# Shaping a minibinder against a hemerythrin-like protein

The target is a hemerythrin-like domain-containing protein from Planctomycetota.

Target sequence: MASEPSPPESLPAIQNEHQELLSLVKSIKRRLASSPWQDPMVPSLLDSLREHLESHFEFEESDDGFDHLVQKAPWVEPRVEALIAEHRKMLSSACELAAEARSSDRTAPRWEQLKASFGALEDELTVHEAKEHDLLQEVYTQDVGDKD

Starting binder, 93 residues: PSEAEKFLQNFLEYLAELAGSVLSTSELVRMDERLDKIMEKLDEKDAEEMEEVAWKIASRVVEEVGVEDFDSKESLKRFVEKSLEIFEEVLDE

This is the structural model for those sequences.
């Protein structure tokens, strides 16, 4: 019986998920720059992005992710709650993007709006991941023992 | 757009929708890269060439894949893969 908690994900699996996310973002950006004729993939790529983010955030919010972090370092709970709220906002944004892409309105202003909205999500995700990195680094690599 | 162009566009959109439901993330990204090349080659075709390409693709799909039941995720994945292969082979002639 597996009695030891494993790391939340193995290092290769974490690196693979990150590479998949980067590849999706790159593909979506390229397609958003394309003409409508070259756009059969955007709705499916955005759905794949939404599913990827949903799975990733669900893992982070599980016993092996944020719950474990809060058990180890209870003082970070408000920061974890803020990160979870960001998860909800980004998932909502991803759902809206996928729905907008399926509306089939291909006017230039609508396409530019879709591109801008995707860029905003990408920026939010970048800032979000930096916050998570800083939190993990504070808890796991600086082990200061100071528990105010 | 010609009838041939509309047929090919609709077929590619159908394949993309189907792929989104059955392919993994990495498979979908690879399909996107393949489609990029397929669409580039289609953009090189004039109306007469487009009709010839559309006829060849439709004929090969009927012959090699048929109109079989799509009763599993794996059969749908095979349909997507075979259809993409047919596009690539016809366009590489």
């Amino acid at each position: 019986m597996a009695s030891e908690p494993s790391p939340p994900e193995s290092l290769p699996a974490i690196q693979n998920e990150h590479q998949e996310l980067l590849s999706l973002v790159k593909s979506i950006k390229r397609r958003l720059a394309s003409s409508p004729w070259q756009d059969p993939m955007v709705p499916s790529l955005l759905d794949s992005l939404r599913e990827h983010l949903e799975s990733h955030f669900e893992f982070e919010e599980s016993d092996d992710g944020f719950d474990h972090l809060v058990q180890k370092a209870p003082w970070v709970e408000p920061r974890v709650e803020a990160l979870i709220a960001e998860h909800r906002k980004m998932l909502s944004s991803a759902c809206e993007l996928a729905a907008e892409a399926r509306s089939s309105d291909r006017t230039a202003p609508r396409w530019e709006q879709l591109k801008a909205s995707f860029g905003a999500l990408e920026d939010e995700l970048t800032v979000h991941e930096a916050k998570e990195h800083d939190l993990l680094q504070e808890v796991y690599t600086q082990d200061v023992g100071d528990k105010d | 757009p010609s009838e041939a162009e509309k047929f090919l566009q609709n077929f590619l959109e159908y394949l993309a929708e189907l792929a989104g439901s059955v392919l993994s993330t990495s498979e979908l990204v690879r399909m996107d890269e393949r489609l990029d090349k397929i669409m580039e080659k289609l953009d090189e075709k004039d109306a007469e060439e487009m009709e010839e390409v559309a006829w060849k693709i439709a004929s090969r799909v009927v012959e090699e894949v048929g109109v079989e039941d799509f009763d599993s995720k794996e059969s749908l994945k095979r349909f997507v893969e075979k259809s993409l292969e047919i596009f690539e082979e016809v366009l590489d002639e």

No experiment stands behind these structures or binding outcomes; all are computed predictions.

## Round 1: Gly20 to Phe

The Gly20 to Phe substitution reduces the binder's predicted affinity for the target. Gly20, in helix 1, only grazes target Ser44, and with Phe the complex has no reliable pose. Glycine lets helices approach closely, so a ring may simply not fit. The starting sequence remains the working design.

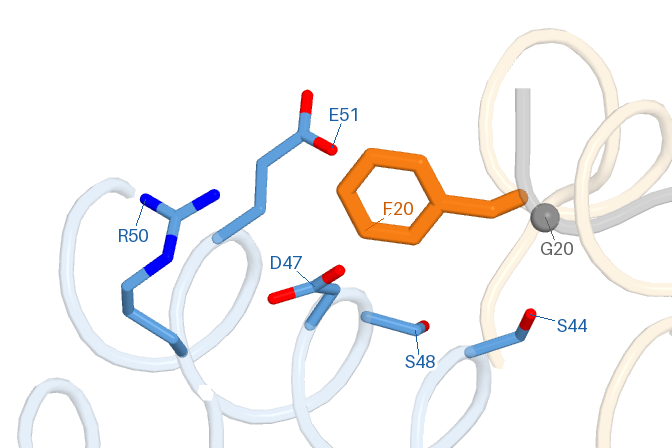
Binder Gly20 to Phe near target Ser44, Asp47 and Ser48, with the old side chain gray, the new one orange and target residues blue. The close-ups each come from a single predicted structure, whose polar contacts are dashed; the text goes by what most predictions agree on, which may be fewer bonds.

## Round 2: Ser26 to Pro

With Ser26 changed to Pro, the binder is predicted to bind more readily. Ser26, early in helix 2, hardly reaches target Glu20, whereas the proline ring rests against it. Proline often suits a helix's first turn and may also steady the backbone here. Pro26 joins the working design.

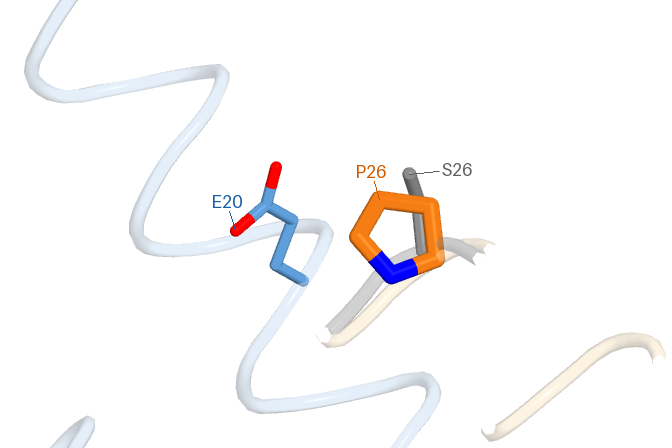
Ser26 to Pro beside target Glu20.

## Round 3: Gly20 to Phe and Asp36 to Thr

Swapping in Phe20 and Thr36 is expected to leave a much weaker binder. No dependable pose emerges. Asp36, in helix 2, forms a salt bridge with target Arg30 that neutral threonine cannot make, but Phe20 was already unfavorable alone, so the blame cannot be apportioned. Both changes are dropped.

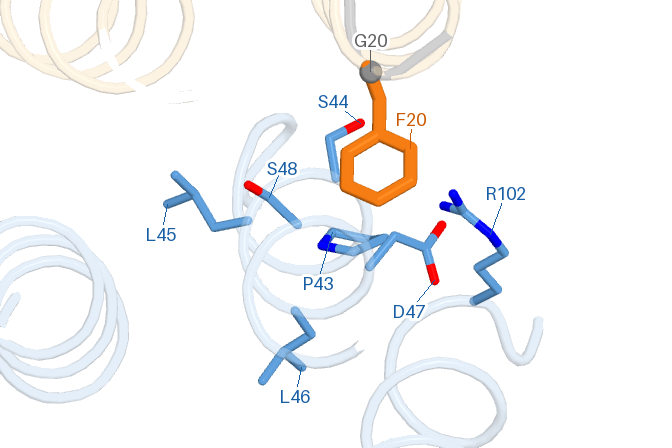
Gly20 to Phe, laid onto the earlier design's pose, near target Ser44, Asp47 and Ser48.

## Round 4: Asp36 to Thr and Asp43 to Ala

Together, the Asp36 to Thr and Asp43 to Ala mutations compromise predicted affinity, and the binder's placement is again uncertain. Asp43, farther along helix 2, has no stable target contact at this stage. Losing the charge that pairs Asp36 with target Arg30 is therefore the likelier cause, though it is not isolated. Both aspartates stay.

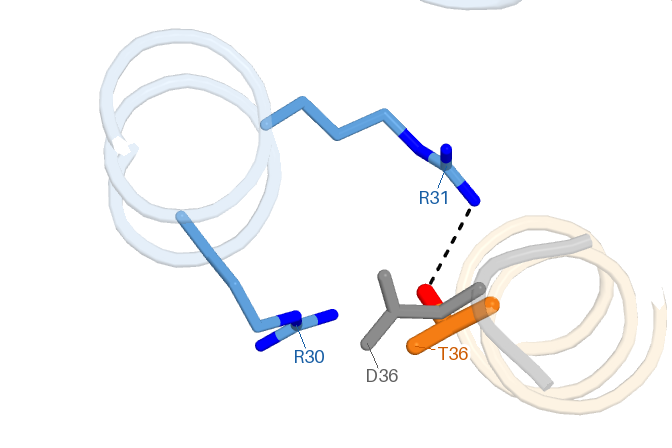
Asp36 to Thr near target Arg30 and Arg31.

## Round 5: Glu13 to Asp

The Glu13 to Asp substitution sharply reduces predicted affinity. Glu13, in helix 1, lies against target Pro40, while the variant finds no convincing pose. Aspartate keeps the charge but is one methylene shorter and less favorable in helices, so charge alone appears insufficient. Glu13 stays.

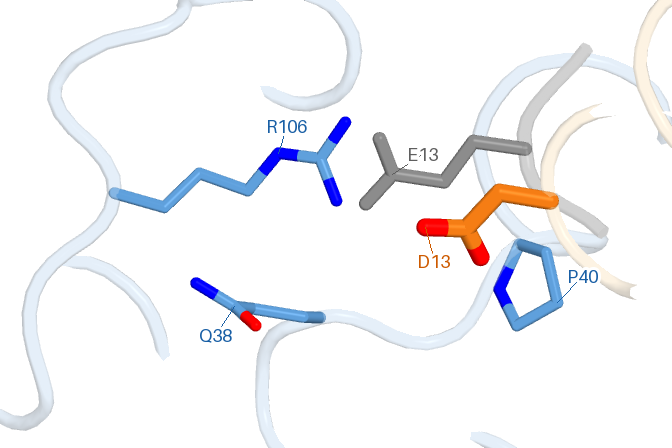
Glu13 to Asp near target Gln38, Pro40 and Arg106.

## Round 6: Glu13 to Gln

Carrying Gln in place of Glu13, the binder is predicted to bind far less readily. Glutamine has the length to reach target Pro40 but lacks the charge, and the complex cannot be modelled with confidence. This working design seems to need both properties, although the Pro40 contact does not explain why charge matters. Glu13 is retained.

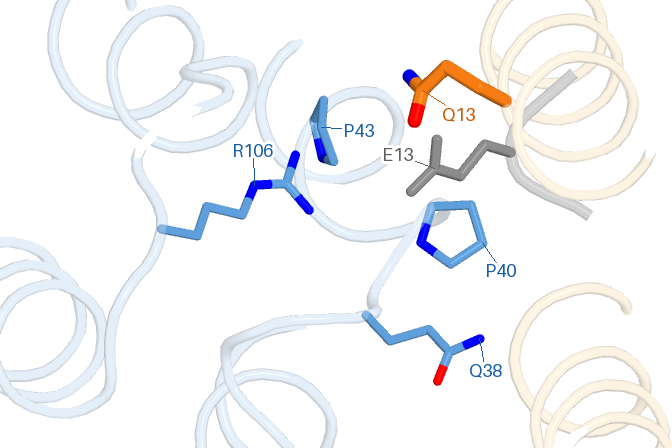
Glu13 to Gln near target Pro40, Pro43 and Arg106.

## Round 7: Met39 to Gln

Swapping Met39 for Gln gives a much weaker binder in the prediction, with no settled pose. This helix 2 methionine only brushes target Arg31 in the working design, but it lay against target Trp37 and Pro40 in the starting complex. A polar amide may suit that nonpolar neighborhood poorly. Met39 stays.

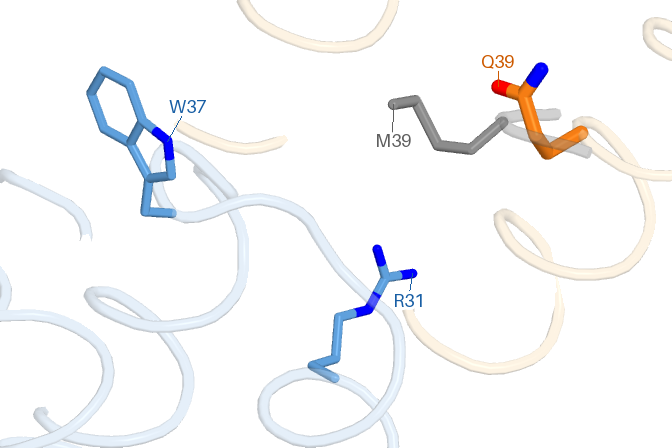
Met39 to Gln near target Arg31 and Trp37.

## Round 8: Ala16 to Gly and Val29 to Leu

The Ala16 to Gly and Val29 to Leu mutations jointly boost predicted affinity. In helix 1, Gly16 gives up alanine's packing against target Pro40 and Met41 but keeps the backbone hydrogen bond to target Ser44. In helix 2, Leu29 covers target Ser23 and Leu24 as valine did, perhaps more snugly.

Elsewhere, binder Gln9 gains a hydrogen bond to target Gln38, and binder Glu17 a salt bridge with target Arg102. Neither change can take sole credit, and both are carried forward.

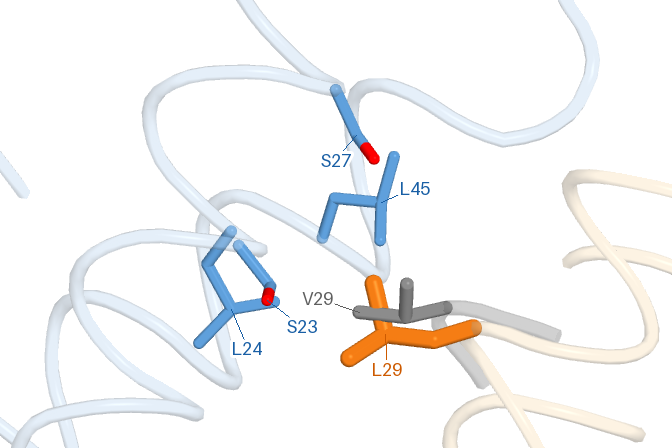
Val29 to Leu near target Ser23, Leu24, Ser27 and Leu45.

## Round 9: Gly20 to Phe

In this new background, the Gly20 to Phe substitution greatly reduces predicted affinity. Where glycine skims target Ser44, the ring now presses against target Asp47, Ser48 and Glu51. Binder Glu17 gains a backbone hydrogen bond to Ser44, while binder Leu28 loses its packing there. Added contact need not help: a bulky hydrophobe probably fits this polar, acidic surface badly. Gly20 stays.

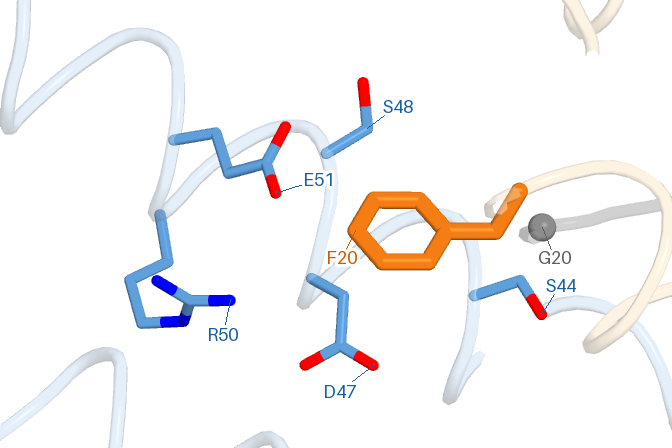
Gly20 to Phe near target Ser44, Asp47, Ser48 and Glu51.

## Round 10: Asp32 to Ser

With Asp32 changed to Ser, the binder is predicted to bind far more readily. Asp32, in helix 2, hydrogen-bonds to target Ser27, forms salt bridges with target Arg30 and Arg31, and packs against Arg31. Serine keeps only the backbone hydrogen bond to Arg31. Meanwhile, binder Gln9 shifts its hydrogen bond to the backbone of target Gln38, and binder Asp36 comes near the like-charged target Asp39.

These contacts do not explain the gain. Possibly a smaller side chain lets the helix sit better. Ser32 enters the working design.

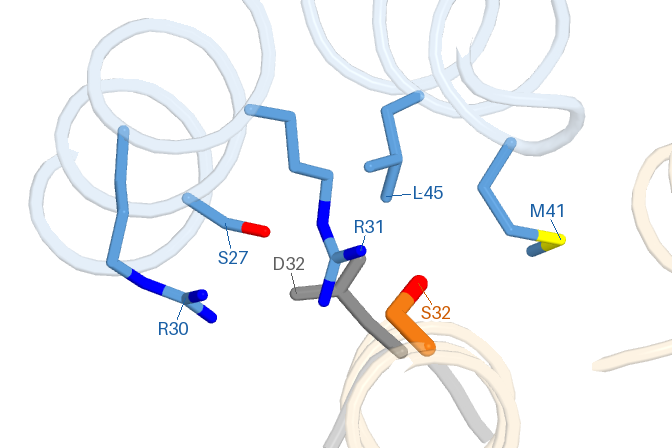
Asp32 to Ser near target Ser27, Arg30 and Arg31.

## Round 11: Glu13 to Gln

Swapping Glu13 for Gln now leaves an about equally good binder, as modelled. Both residues rest on target Pro40, and glutamate's salt bridge with target Arg106 becomes a hydrogen bond. Binder Gln9 loses its bond to the backbone of target Gln38. The contrast with round 6 suggests that a better-seated interface can do without this charge. The working design keeps Glu13.

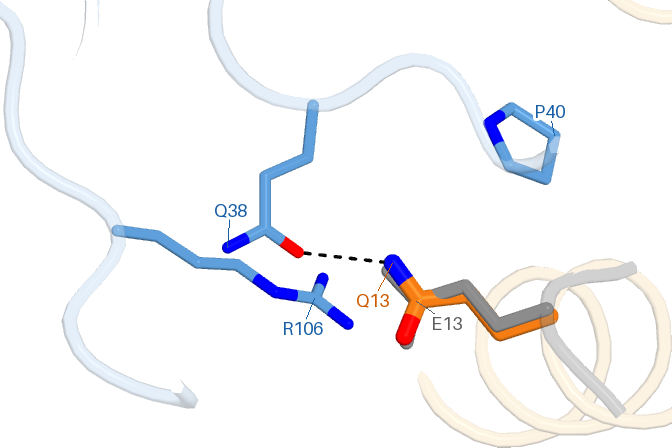
Glu13 to Gln near target Gln38, Pro40 and Arg106.

## Round 12: Thr25 to Tyr

The Thr25 to Tyr mutation severely compromises predicted affinity. Thr25, at the start of helix 2, nestles against target Glu20, Leu24 and His52 and hydrogen-bonds to target Ser48 and His52. Tyrosine yields no trustworthy pose. It also has a hydroxyl, but at the end of a ring probably too large for this niche. Thr25 stays.

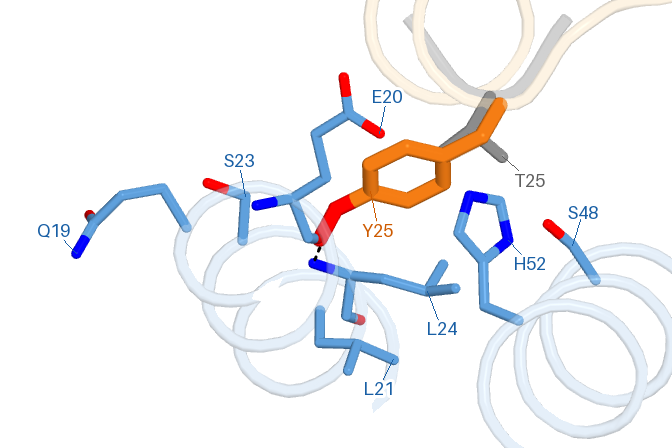
Thr25 to Tyr near target Glu20, Leu24, Ser48 and His52.

## Round 13: Gly16 to Ala and Lys82 to Arg

The Gly16 to Ala and Lys82 to Arg substitutions are together roughly neutral for predicted affinity. Ala16 restores packing on target Pro40 and Met41 and keeps the backbone bond to target Ser44, while binder Ser32 gains a hydrogen bond to target Arg31. Position 82, in helix 4, has no lasting target contact with either residue. Position 16 thus appears to accept either small residue. Neither change is kept.

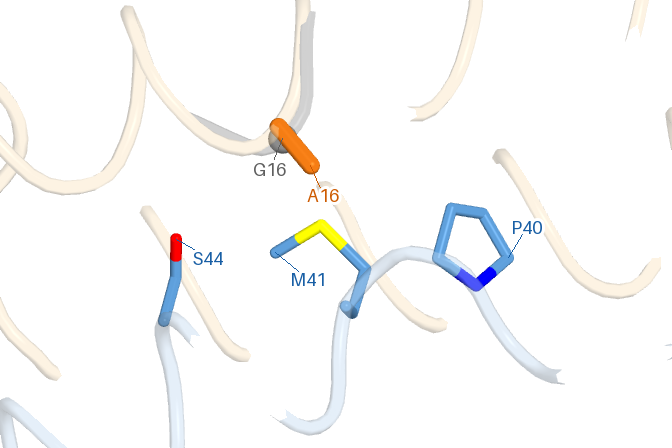
Gly16 to Ala near target Pro40, Met41 and Ser44.

## Round 14: Leu29 to Met and Glu33 to Ile

With Leu29 changed to Met and Glu33 to Ile, the binder is predicted to bind far less readily, and its position becomes uncertain. Flexible methionine may fit target Ser23 and Leu24 less well than leucine. Isoleucine, a turn along helix 2, removes a negative charge that just reaches target Arg31. Either could be responsible, and both are discarded.

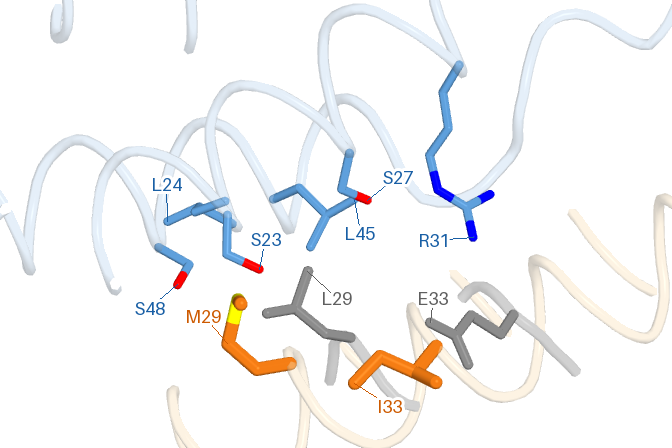
Leu29 to Met and Glu33 to Ile near target Ser23, Leu24 and Arg31.

## Round 15: Gln9 to Pro

Swapping Gln9 for Pro is expected to leave a weaker binder. Proline still touches target Trp37 but loses the hydrogen bond to the backbone of target Gln38. Binder Glu13 also loses its packing on target Pro40, and binder Leu28 on target Met41. Unlike Pro26, this proline sits well inside a helix and may distort it. Gln9 stays.

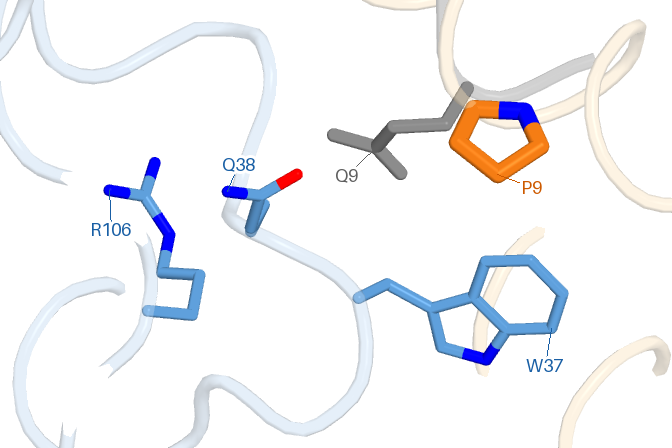
Gln9 to Pro near target Trp37 and Gln38.

## Round 16: Leu12 to Gln

The Leu12 to Gln mutation compromises predicted affinity. Both residues contact target Pro40 from helix 1, but leucine is presumably the better partner for that nonpolar ring. Binder Gln9 also leaves target Trp37 and trades its bond to the target Gln38 backbone for one to the side chain, while binder Leu28 slips off target Met41. Leu12 is retained.

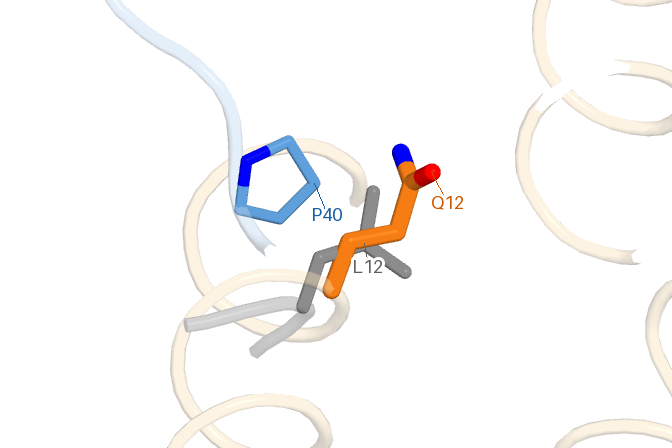
Leu12 to Gln beside target Pro40.

## Round 17: Ser32 to Gln

The Ser32 to Gln substitution strongly reduces predicted affinity. Glutamine hydrogen-bonds to target Ser27 and packs on target Met41, but the backbone bond to target Arg31 disappears. Binder Asp36 moves away from target Asp39, evidently without compensating. Both Asp and Gln make more contacts here than serine yet fare worse, which suggests that small size matters most. Ser32 stays.

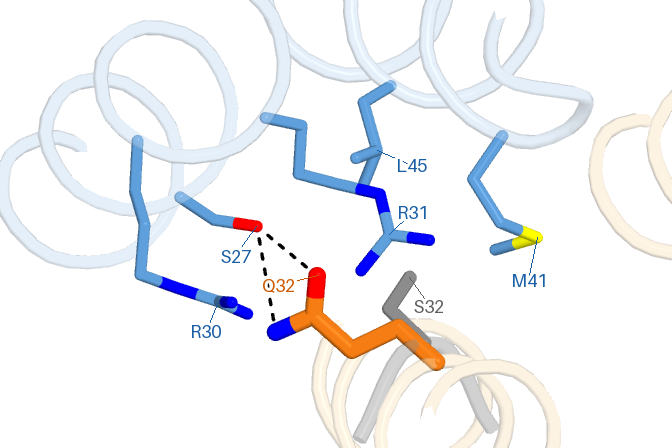
Ser32 to Gln near target Ser27, Arg31 and Met41.

## Round 18: Leu29 to Ile

With Ile in place of Leu29, the binder is predicted to bind less readily. Isoleucine keeps the contact with target Ser23 but exchanges target Leu24 for Ser27, while binder Ser32 gains packing on target Arg31. Branching near the backbone may steer the side chain away from its hydrophobic partner. Leu29 stays.

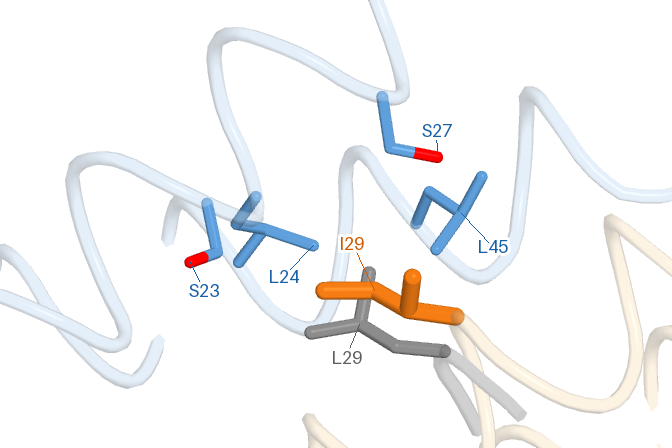
Leu29 to Ile near target Ser23, Leu24 and Ser27.

## What this target wants

The best design is the one reached in round 10, carrying Gly16, Pro26, Leu29 and Ser32. Its interface is modelled with confidence, and its predicted binding is far better than the starting binder's.

Final sequence: PSEAEKFLQNFLEYLGELAGSVLSTPELLRMSERLDKIMEKLDEKDAEEMEEVAWKIASRVVEEVGVEDFDSKESLKRFVEKSLEIFEEVLDE

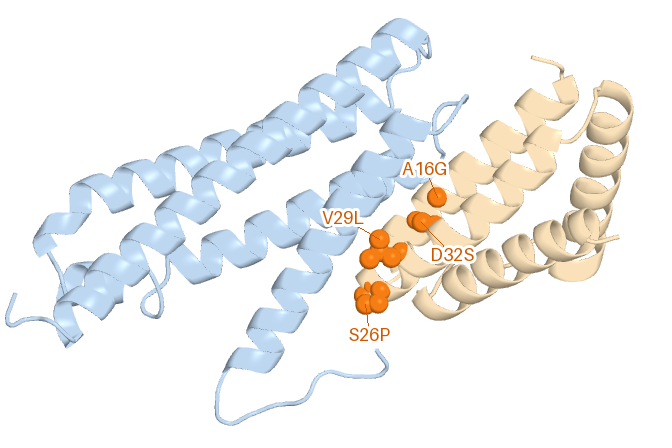
The final complex, with the target pale blue, the binder pale orange and side chains that differ from the start as orange spheres.

The predictions favor two helices laid closely against the target, with nonpolar side chains on its Trp37, Pro40 and Met41 patch. Binder Leu12 and Met39 serve here, joined by the untested Leu28, Met31 and Leu35. At binder position 29, leucine is preferred for target Ser23 and Leu24, and Pro26 suits the start of helix 2 beside target Glu20.

Among the polar contacts, the predictions favor binder Gln9 at the target Gln38 backbone, a compact Thr25 at target Ser48 and His52, and probably an acidic residue 36 facing target Arg30 and Arg31. Binder position 13 needs reach toward target Pro40 and Arg106. Glu is the safer choice, since Gln is tolerated only in the later background.

Close approaches favor small binder residues: Gly or Ala at 16, Gly at 20 and Ser at 32. The predictions argue against aromatic rings at 20 or 25, proline within helix 1, polar replacements at 12 or 39, and larger side chains at 32, even when they offer extra contacts.